Substitutions in an antibody Fv against archaeal Cas2

The binder covers a patch of beta strands and neighbouring loops on Cas2, a CRISPR-associated endoribonuclease from Archaea. Every structure and binding effect described here is computed, and none is an experimental measurement.

Target sequence: MYLIIVYDVGVERLDAVRQYLKTQLTWIQNSVFEGPATPSQLAAIKKTLSELIDKTNDSIIFYILRNKKVMKKKTLGVTKGTISNIL

Starting Fv: VH: EVQLVQSGAEVKKPGASVKVSCKASGYNFLTSTLHWVRQAPGQGLEWMGRILPLFGGTNYAQKFQGRVTMTRDTSISTAYMELSRLRSDDTAVYYCARRPMNYWGQGTLVTVSS VL: QSVLTQPPSVSEAPRQRVTISCSGSSSIGDDNPIHWYQQLPGKAPKLLIYYKGKRAAGVSDRFSGSKSGTSASLAISGLQSEDEADYYCAAWDDSLSGVVFGGGTKLTVL

Computed backbone of the complex, before any changes:
């Protein structure tokens, strides 16, 4: 499977979340990580993140794709993504 | 300065839908979660759900699942909450609020009456 | 049965200390912080306390929050007439997978 993880985490927990995700996935930008994962790795990521965040304050959204090829990614400068990329 | 400016008051009949807007400024709209909270006259606060605008991901309160839709238009930094199949007990002031709900819009009164 | 239970009202004299309780049911996880909001008459709510008892920016140190298990307290010292408001606790409910608010407590400053 291929994961895209988007998060909005308070400053008190941001570095912990980011450091952990860097060990698991690739940082893209703007609180976004992506990469291939196994089902057991996804379960471990969910468990670790649930222990790191404040669920009332923080938000993490997991996009689970069958593989990387089902995703089309286009990029434009560092200021704006295309509407199709939402980045 | 952070601002959340909501659309004006509305009067609706039972069975109709309402769509309340919340225009954000003074912060990065894409990366900050917006919550929707309502308050019926003389009643307490009720959480309806939240949206993270970057990809439009949502989390709805179970009570409103199937009746509420939260969206955004990233080009104008505006979030929307649409509530369908309105009933008289949906009469309330509807608020948008930015995580951790420290900045609130001015509220939008929605009145549902026959 | 309310997930977060607050007394409907509390009152205390000026310059005194008051506490407002918030009792969570078991569906509030032990690690889920309880947040506190103040709502002045006719105004939108204002965040007071969040996360592990952190005061929001601009909130006086007269306000403090504490939590034990699924229960929490908001303490207000040096009561002033401008503290007269409704106070709500809020938390993540694991079984509902969402935020819940307590029923609110009306504070009267005598």
């Amino acid at each position: 499977m291929y994961l895209i993880i988007v998060y909005d985490v308070g400053v008190e927990r941001l570095d912990a979340v980011r450091q952990y995700l860097k060990t698991q996935l690739t940082w893209i930008q703007n609180s976004v990580f992506e990469g291939p994962a196994t089902p057991s790795q996804l379960a471990a990521i969910k468990k670790t993140l649930s222990e790191l965040i404040d669920k009332t304050n923080d938000s993490i959204i997991f996009y689970i794709l069958r593989n990387k090829k089902v995703m089309k990614k286009k990029t434009l400068g560092v200021t704006k993504g295309t509407i199709s990329n939402i980045l | 300065e952070v601002q959340l400016v909501q659309s004006g008051a509305e009067v609706k009949k039972p069975g109709a839908s309402v769509k309340v807007s919340c225009k954000a400024s003074g912060y990065n709209f894409l990366t900050s979660t917006l919550h929707w909270v309502r308050q019926a006259p003389g009643q307490g606060l009720e959480w309806m759900g939240r949206i993270l605008p970057l990809f439009g991901g949502t989390n709805y309160a179970q009570k409103f699942q199937g009746r509420v839709t939260m969206t955004r238009d990233t080009s104008i930094s505006t979030a929307y909450m649409e509530l369908s199949r309105l009933r008289s007990d949906d009469t309330a002031v509807y608020y948008c609020a930015r995580r951790p709900m420290n900045y609130w819009g001015q509220g939008t009164l929605v009145t549902v009456s026959s | 049965q309310s997930v977060l239970t607050q007394p409907p009202s509390v009152s205390e004299a000026p310059r005194q200390r008051v506490t407002i309780s918030c009792s969570g049911s078991s569906s509030i996880g032990d690690d889920n912080p309880i947040h506190w909001y103040q709502q002045l008459p006719g105004k939108a709510p204002k965040l007071l306390i969040y996360y592990k008892g952190k005061r929001a920016a601009g909130v006086s140190d007269r306000f403090s929050g504490s939590k034990s298990g699924t229960s929490a307290s908001l303490a207000i010292s040096g009561l002033q007439s401008e503290d007269e408001a409704d106070y709500y606790c809020a938390a993540w409910d694991d079984s509902l997978s969402g935020v819940v608010f307590g029923g609110g407590t009306k504070l009267t400053v005598l």

Numbering runs sequentially along each chain. Binder residues are marked VH or VL, and unmarked residues belong to Cas2. Each round is compared with the parent sequence, the best design up to that point.

Round 1. Relative to the parent sequence, would VH R50Y/VL P33H be expected to raise or lower binding? Result: Raise it, most likely, and both substitutions carry forward. In CDR-H2, VH R50 hydrogen-bonds to the K55 backbone, whereas the tyrosine rests against S59. In CDR-L1, VL H33 keeps the proline's contact with D54 and adds a backbone hydrogen bond to T56. Either substitution could account for the gain.

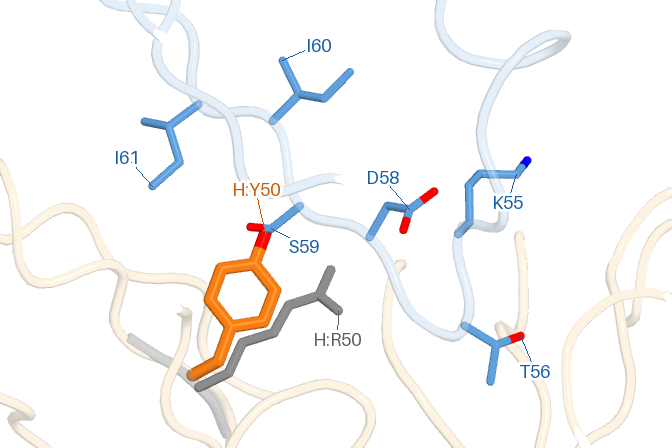
VH R50Y near target K55, S59 and I61, with the old side chain gray, the new one orange and target residues blue. Only one of the repeated predictions is pictured each time, with dashes for its possible hydrogen bonds; a bond that most other predictions lack is treated as absent in the text.

Round 2. What is the predicted effect of VH R99Q on binding? Result: Strongly negative. VH R99, in CDR-H3, forms a salt bridge with D8 and touches N57. With glutamine, no reliable binding arrangement emerges, suggesting that this particular parent depends on the arginine.

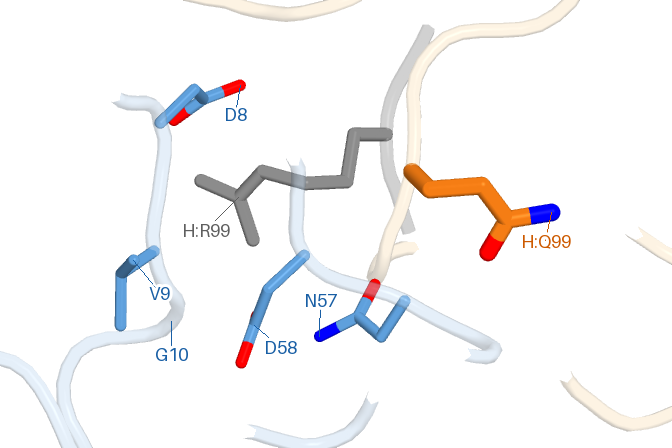
VH R99Q overlaid on the parent's pose, near target D8, N57 and D58.

Round 3. Predict the consequence of VL H35N for target engagement. Result: Probably stronger engagement, so it joins the parent sequence. This CDR-L1 histidine hydrogen-bonds to D54 and touches T56 and N57; the smaller asparagine instead hydrogen-bonds to N57, and may fit the loop better. VH T33 gains a hydrogen bond to S59, while VL Y50 loses one to E12 and VH R99 now lies near the like-charged R13.

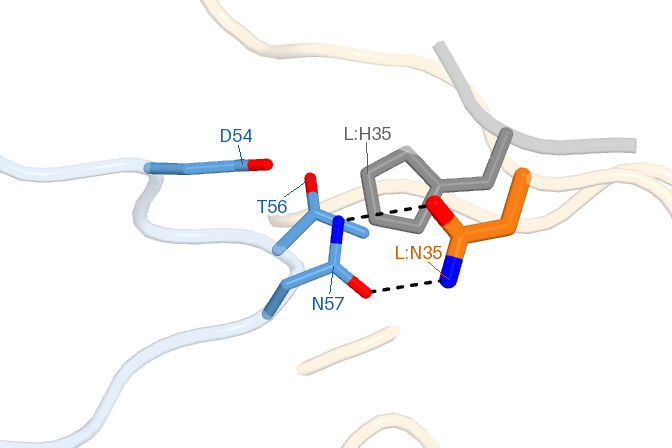
VL H35N beside target D54, T56 and N57.

Round 4. Does the VH L52F variant gain or lose affinity? Result: It loses a great deal of predicted affinity. VH L52, in CDR-H2, nestles against V6, Y7 and I61 on the strands, and the variant has no dependable placement on Cas2. Phenylalanine is also hydrophobic, so its larger, rigid ring is the likely difficulty.

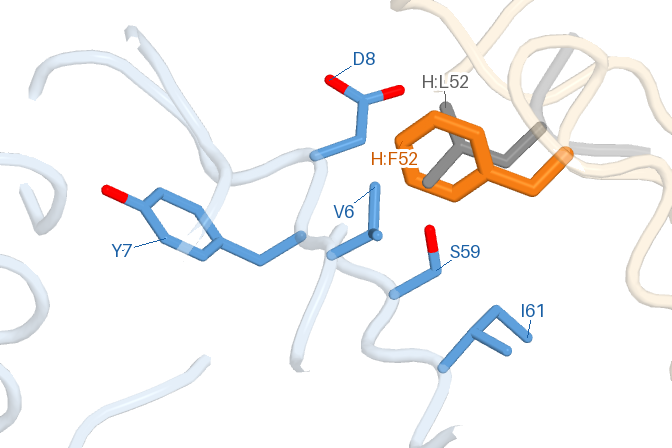
VH L52F with target V6, Y7, D8, S59 and I61.

Round 5. Keep, cut or indifferent: VH L54I/VH R99Q/VL D31H? Result: Keep all three; predicted binding improves. VH I54 touches V6, as the leucine does. VH Q99 gives up the salt bridge but hydrogen-bonds to D8, S59 and the backbones of D8 and N57, with no positive charge near R13. VL D31 has no lasting contact, whereas histidine lies against E51 and bonds to its backbone. Next door, VL N32 gains a bond to the K55 backbone and VL H33 a backbone bond to D54. No single substitution can take the credit, but the contrast with round 2 suggests that glutamine's value depends on the surrounding sequence.

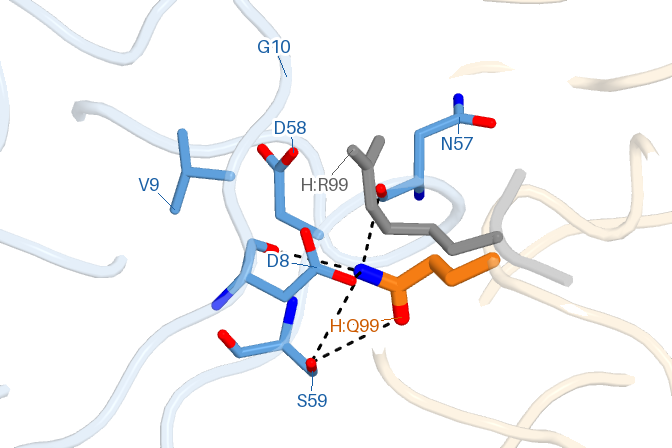
VH R99Q among target D8, N57, D58 and S59.

Round 6. Would VH T31L/VH I54R/VH P100D be expected to raise or lower binding? Result: Lower it sharply, most likely. In the parent, VH T31 grazes Y7, D8, N30 and S31, VH I54 meets V6, and VH P100 meets N57. The variant cannot be placed with confidence. Putting charges at two nonpolar contacts may be costly, though the three effects cannot be separated.

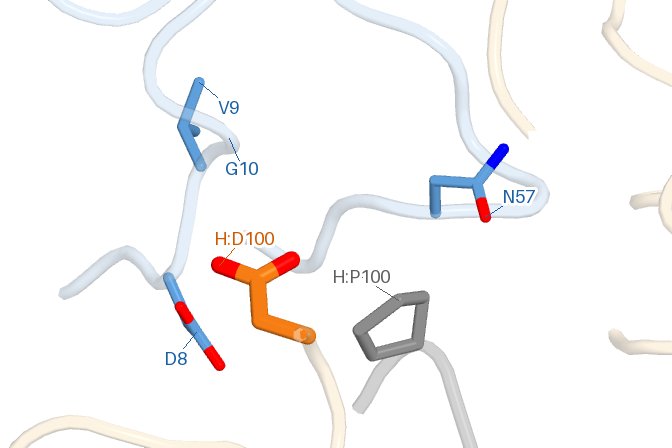
VH P100D overlaid on the parent's pose, near target D8 and N57.

Round 7. What is the modelled effect of VH I54L/VH Q99R/VL H31N on binding? Result: Negative. VH L54 still touches V6, and VL N31 bonds to the backbones of S50, E51 and K55. VH R99 restores the D8 salt bridge but sits near R13 and lacks glutamine's hydrogen-bond network. VL N32 and VL H33 also lose their bonds to K55 and D54, respectively. Together, these losses seem to outweigh the new contacts.

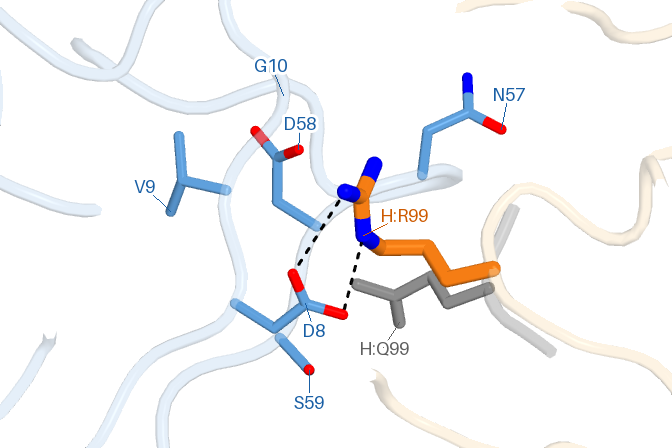
VH Q99R among target D8, N57, D58 and S59.

Round 8. Predict how VL Y50Q/VL Y51L/VL D94S affects engagement. Result: Probably far weaker engagement, with no trustworthy pose. Framework residue VL Y50 normally touches N57, VL Y51 in CDR-L2 spreads across E12, R13 and D54, and VL D94 in CDR-L3 pairs with K55. Removing two rings and a salt bridge together leaves their individual importance unresolved.

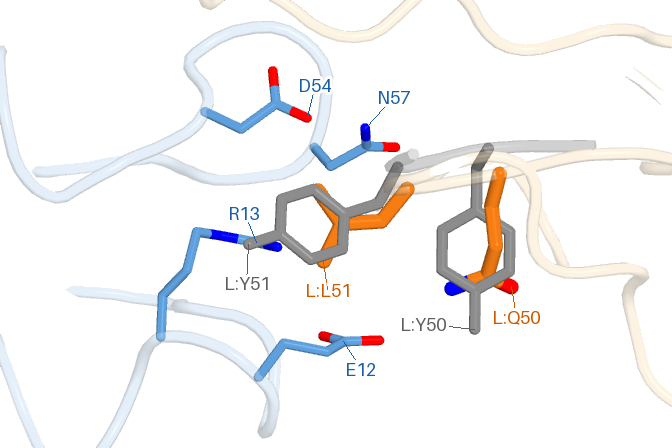
VL Y50Q and VL Y51L overlaid on the parent's pose, near target E12, R13, D54 and N57.

Round 9. Does VL H31N/VL H33P gain or lose affinity compared with the parent sequence? Result: It is predicted to lose affinity. VL N31 drops the histidine's hold on E51 and finds no stable replacement. VL P33 retains the backbone bond to T56 but loses the one to D54, consistent with proline having no amide hydrogen to donate. Either change could be responsible.

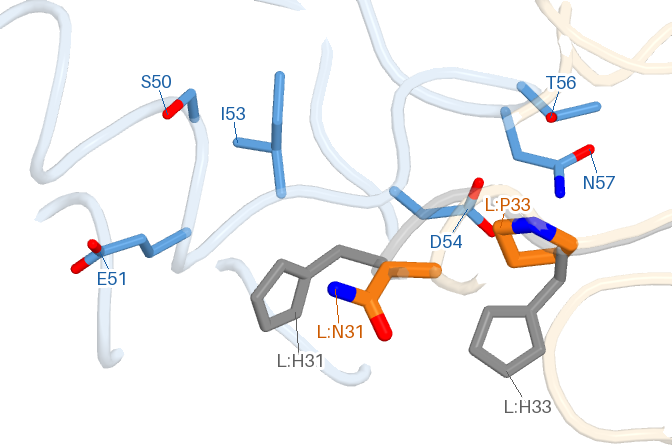
VL H31N and VL H33P near target E51, D54 and T56.

Round 10. Make the call on VH T33K: keep, cut or indifferent? Result: Cut; predicted binding worsens greatly. VH T33, in CDR-H1, fits against D8 and S59, bonding to D8 through its backbone and also to S59. Lysine makes no persistent contact, and the Fv adopts a different pose. The long side chain probably cannot fit here, despite the acidic D8 nearby.

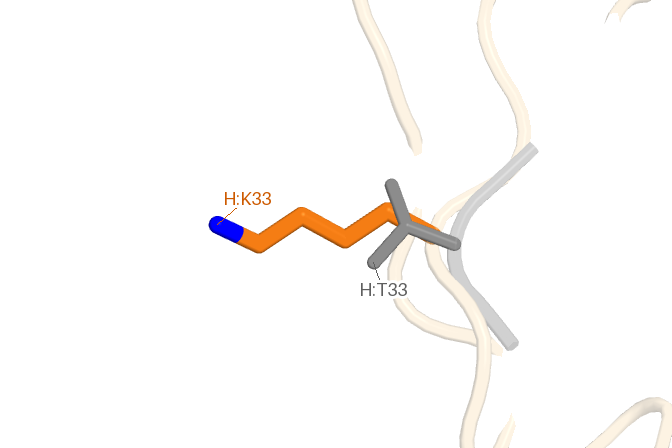
VH T33K, with the parent overlaid on the variant's pose and no target residue near enough to draw.

Round 11. Should VL H33Y be expected to raise or lower binding? Result: Neither; binding likely stays about the same, and the parent keeps histidine. Tyrosine preserves the packing against D54 and the backbone bonds to D54 and T56, so either ring appears to serve. VL N32 loses its bond to the K55 backbone at little apparent cost.

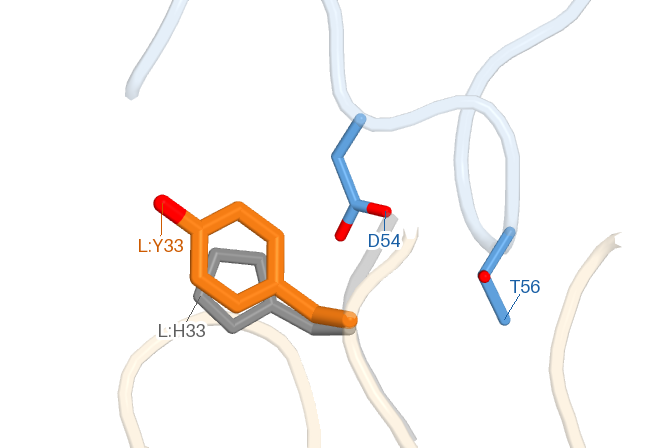
VL H33Y beside target D54 and T56.

Round 12. What is the computed effect of VL H33L on binding? Result: Negative. Leucine still touches D54 and keeps the backbone bond to T56, but the bond to D54 disappears. VL H31 no longer packs against E51, and VL N32 lets go of K55. A flat ring may position CDR-L1 better than an aliphatic side chain does.

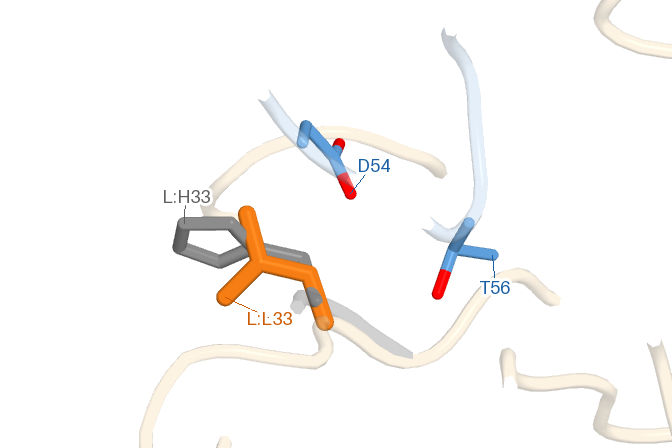
VL H33L beside target D54 and T56.

Round 13. Predict what VL N35L does to target engagement. Result: Probably much weaker engagement. Leucine is similar in size to asparagine, but it trades the N57 hydrogen bond for packing against T56, and VL Y50 also loses touch with N57. Taken with round 3, this suggests a need for a compact, polar side chain.

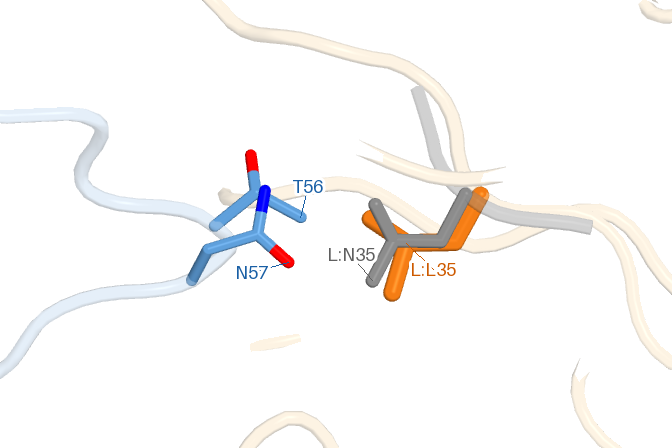
VL N35L beside target T56 and N57.

Round 14. Does the VL N32W variant gain or lose affinity? Result: It loses predicted affinity. Tryptophan lies against D54 and K55 but lacks asparagine's bond to the K55 backbone, and VL H31 stops packing against E51. Since that bond is dispensable in round 11, disturbance of the loop by the bulky ring may matter more.

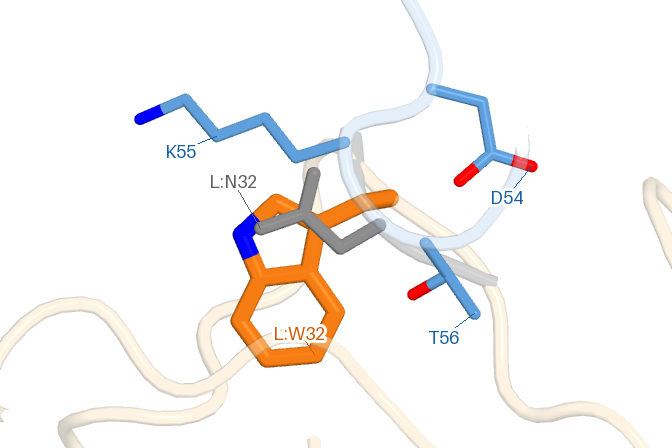
VL N32W near target D54, K55 and T56.

Round 15. Keep, cut or indifferent: VH G56I? Result: Cut; modelled binding worsens. Both residues only brush Y63, and VH F55 even gains a backbone hydrogen bond to it, so the contacts do not explain the decline. CDR-H2 may need glycine's backbone flexibility.

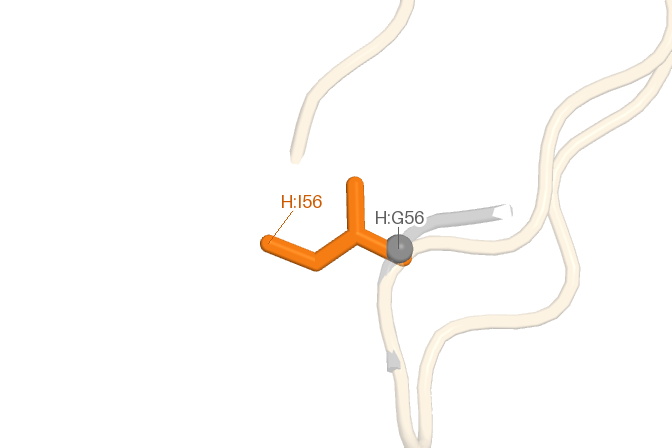
VH G56I, with no target residue near enough to draw.

Round 16. Would VL A91E be expected to raise or lower binding? Result: Lower it greatly, most likely. This CDR-L3 position has only glancing contact with T56 before and after, which offers no explanation. One possibility is that a larger, charged side chain disrupts packing within the Fv.

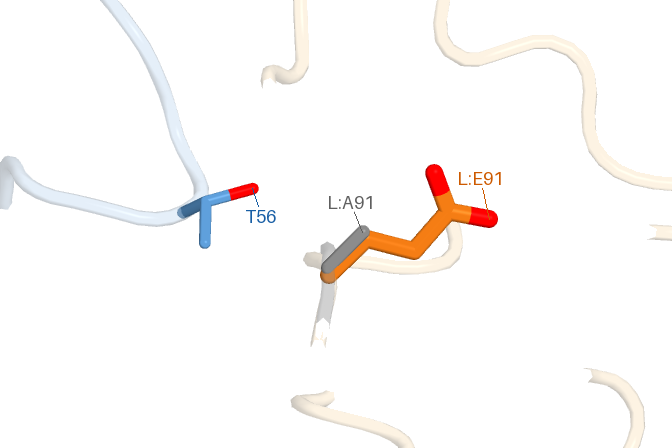
VL A91E near target T56.

Round 17. What is the predicted effect of VH T33R/VH G57Y/VL D94Y on binding? Result: Strongly negative, and no convincing complex forms. In the parent, VH T33 holds D8 and S59, VH G57 makes a backbone bond to Y63, and VL D94 pairs with K55. The arginine echoes the long, basic side chain of round 10, but any of the three could contribute.

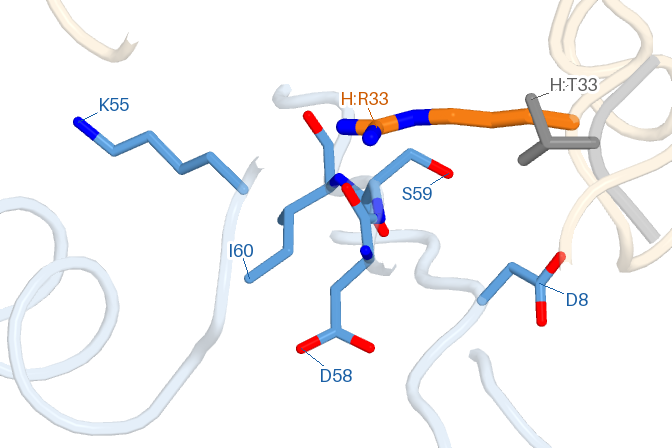
VH T33R overlaid on the parent's pose, near target D8, D58 and S59.

The best design overall comes from round 5 and carries VH R50Y/L54I/R99Q and VL D31H/P33H/H35N. Its interface is modelled with confidence, and it is predicted to bind far better than the starting Fv.

Final sequence: VH: EVQLVQSGAEVKKPGASVKVSCKASGYNFLTSTLHWVRQAPGQGLEWMGYILPIFGGTNYAQKFQGRVTMTRDTSISTAYMELSRLRSDDTAVYYCARQPMNYWGQGTLVTVSS VL: QSVLTQPPSVSEAPRQRVTISCSGSSSIGDHNHINWYQQLPGKAPKLLIYYKGKRAAGVSDRFSGSKSGTSASLAISGLQSEDEADYYCAAWDDSLSGVVFGGGTKLTVL

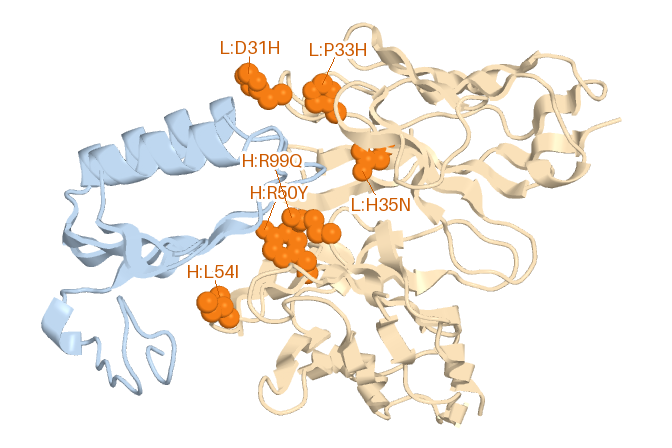
The final complex, with Cas2 pale blue, the Fv pale orange and side chains that differ from the start as orange spheres.

On the strands of Cas2, the predictions favor hydrophobic cover for I4, V6, V32, I61 and Y63, supplied by VH L52, VH I54 and VH F55, with leucine preferred to phenylalanine at VH 52. Around D8, N57 and S59, they favor neutral hydrogen-bonding side chains: VH T33, VL N35 and, in the final sequence context, VH Q99. Along the stretch from E51 to T56, they favor CDR-L1 with histidine at VL 31, asparagine at VL 32 and histidine or tyrosine at VL 33. The best model also retains VL Y51 and salt bridges from VL K54 to E12 and VL D94 to K55, none tested alone. The predictions argue against a long, basic residue at VH 33, aliphatic replacements at VL 33 or VL 35, and added bulk at VH 56, VL 32 or VL 91.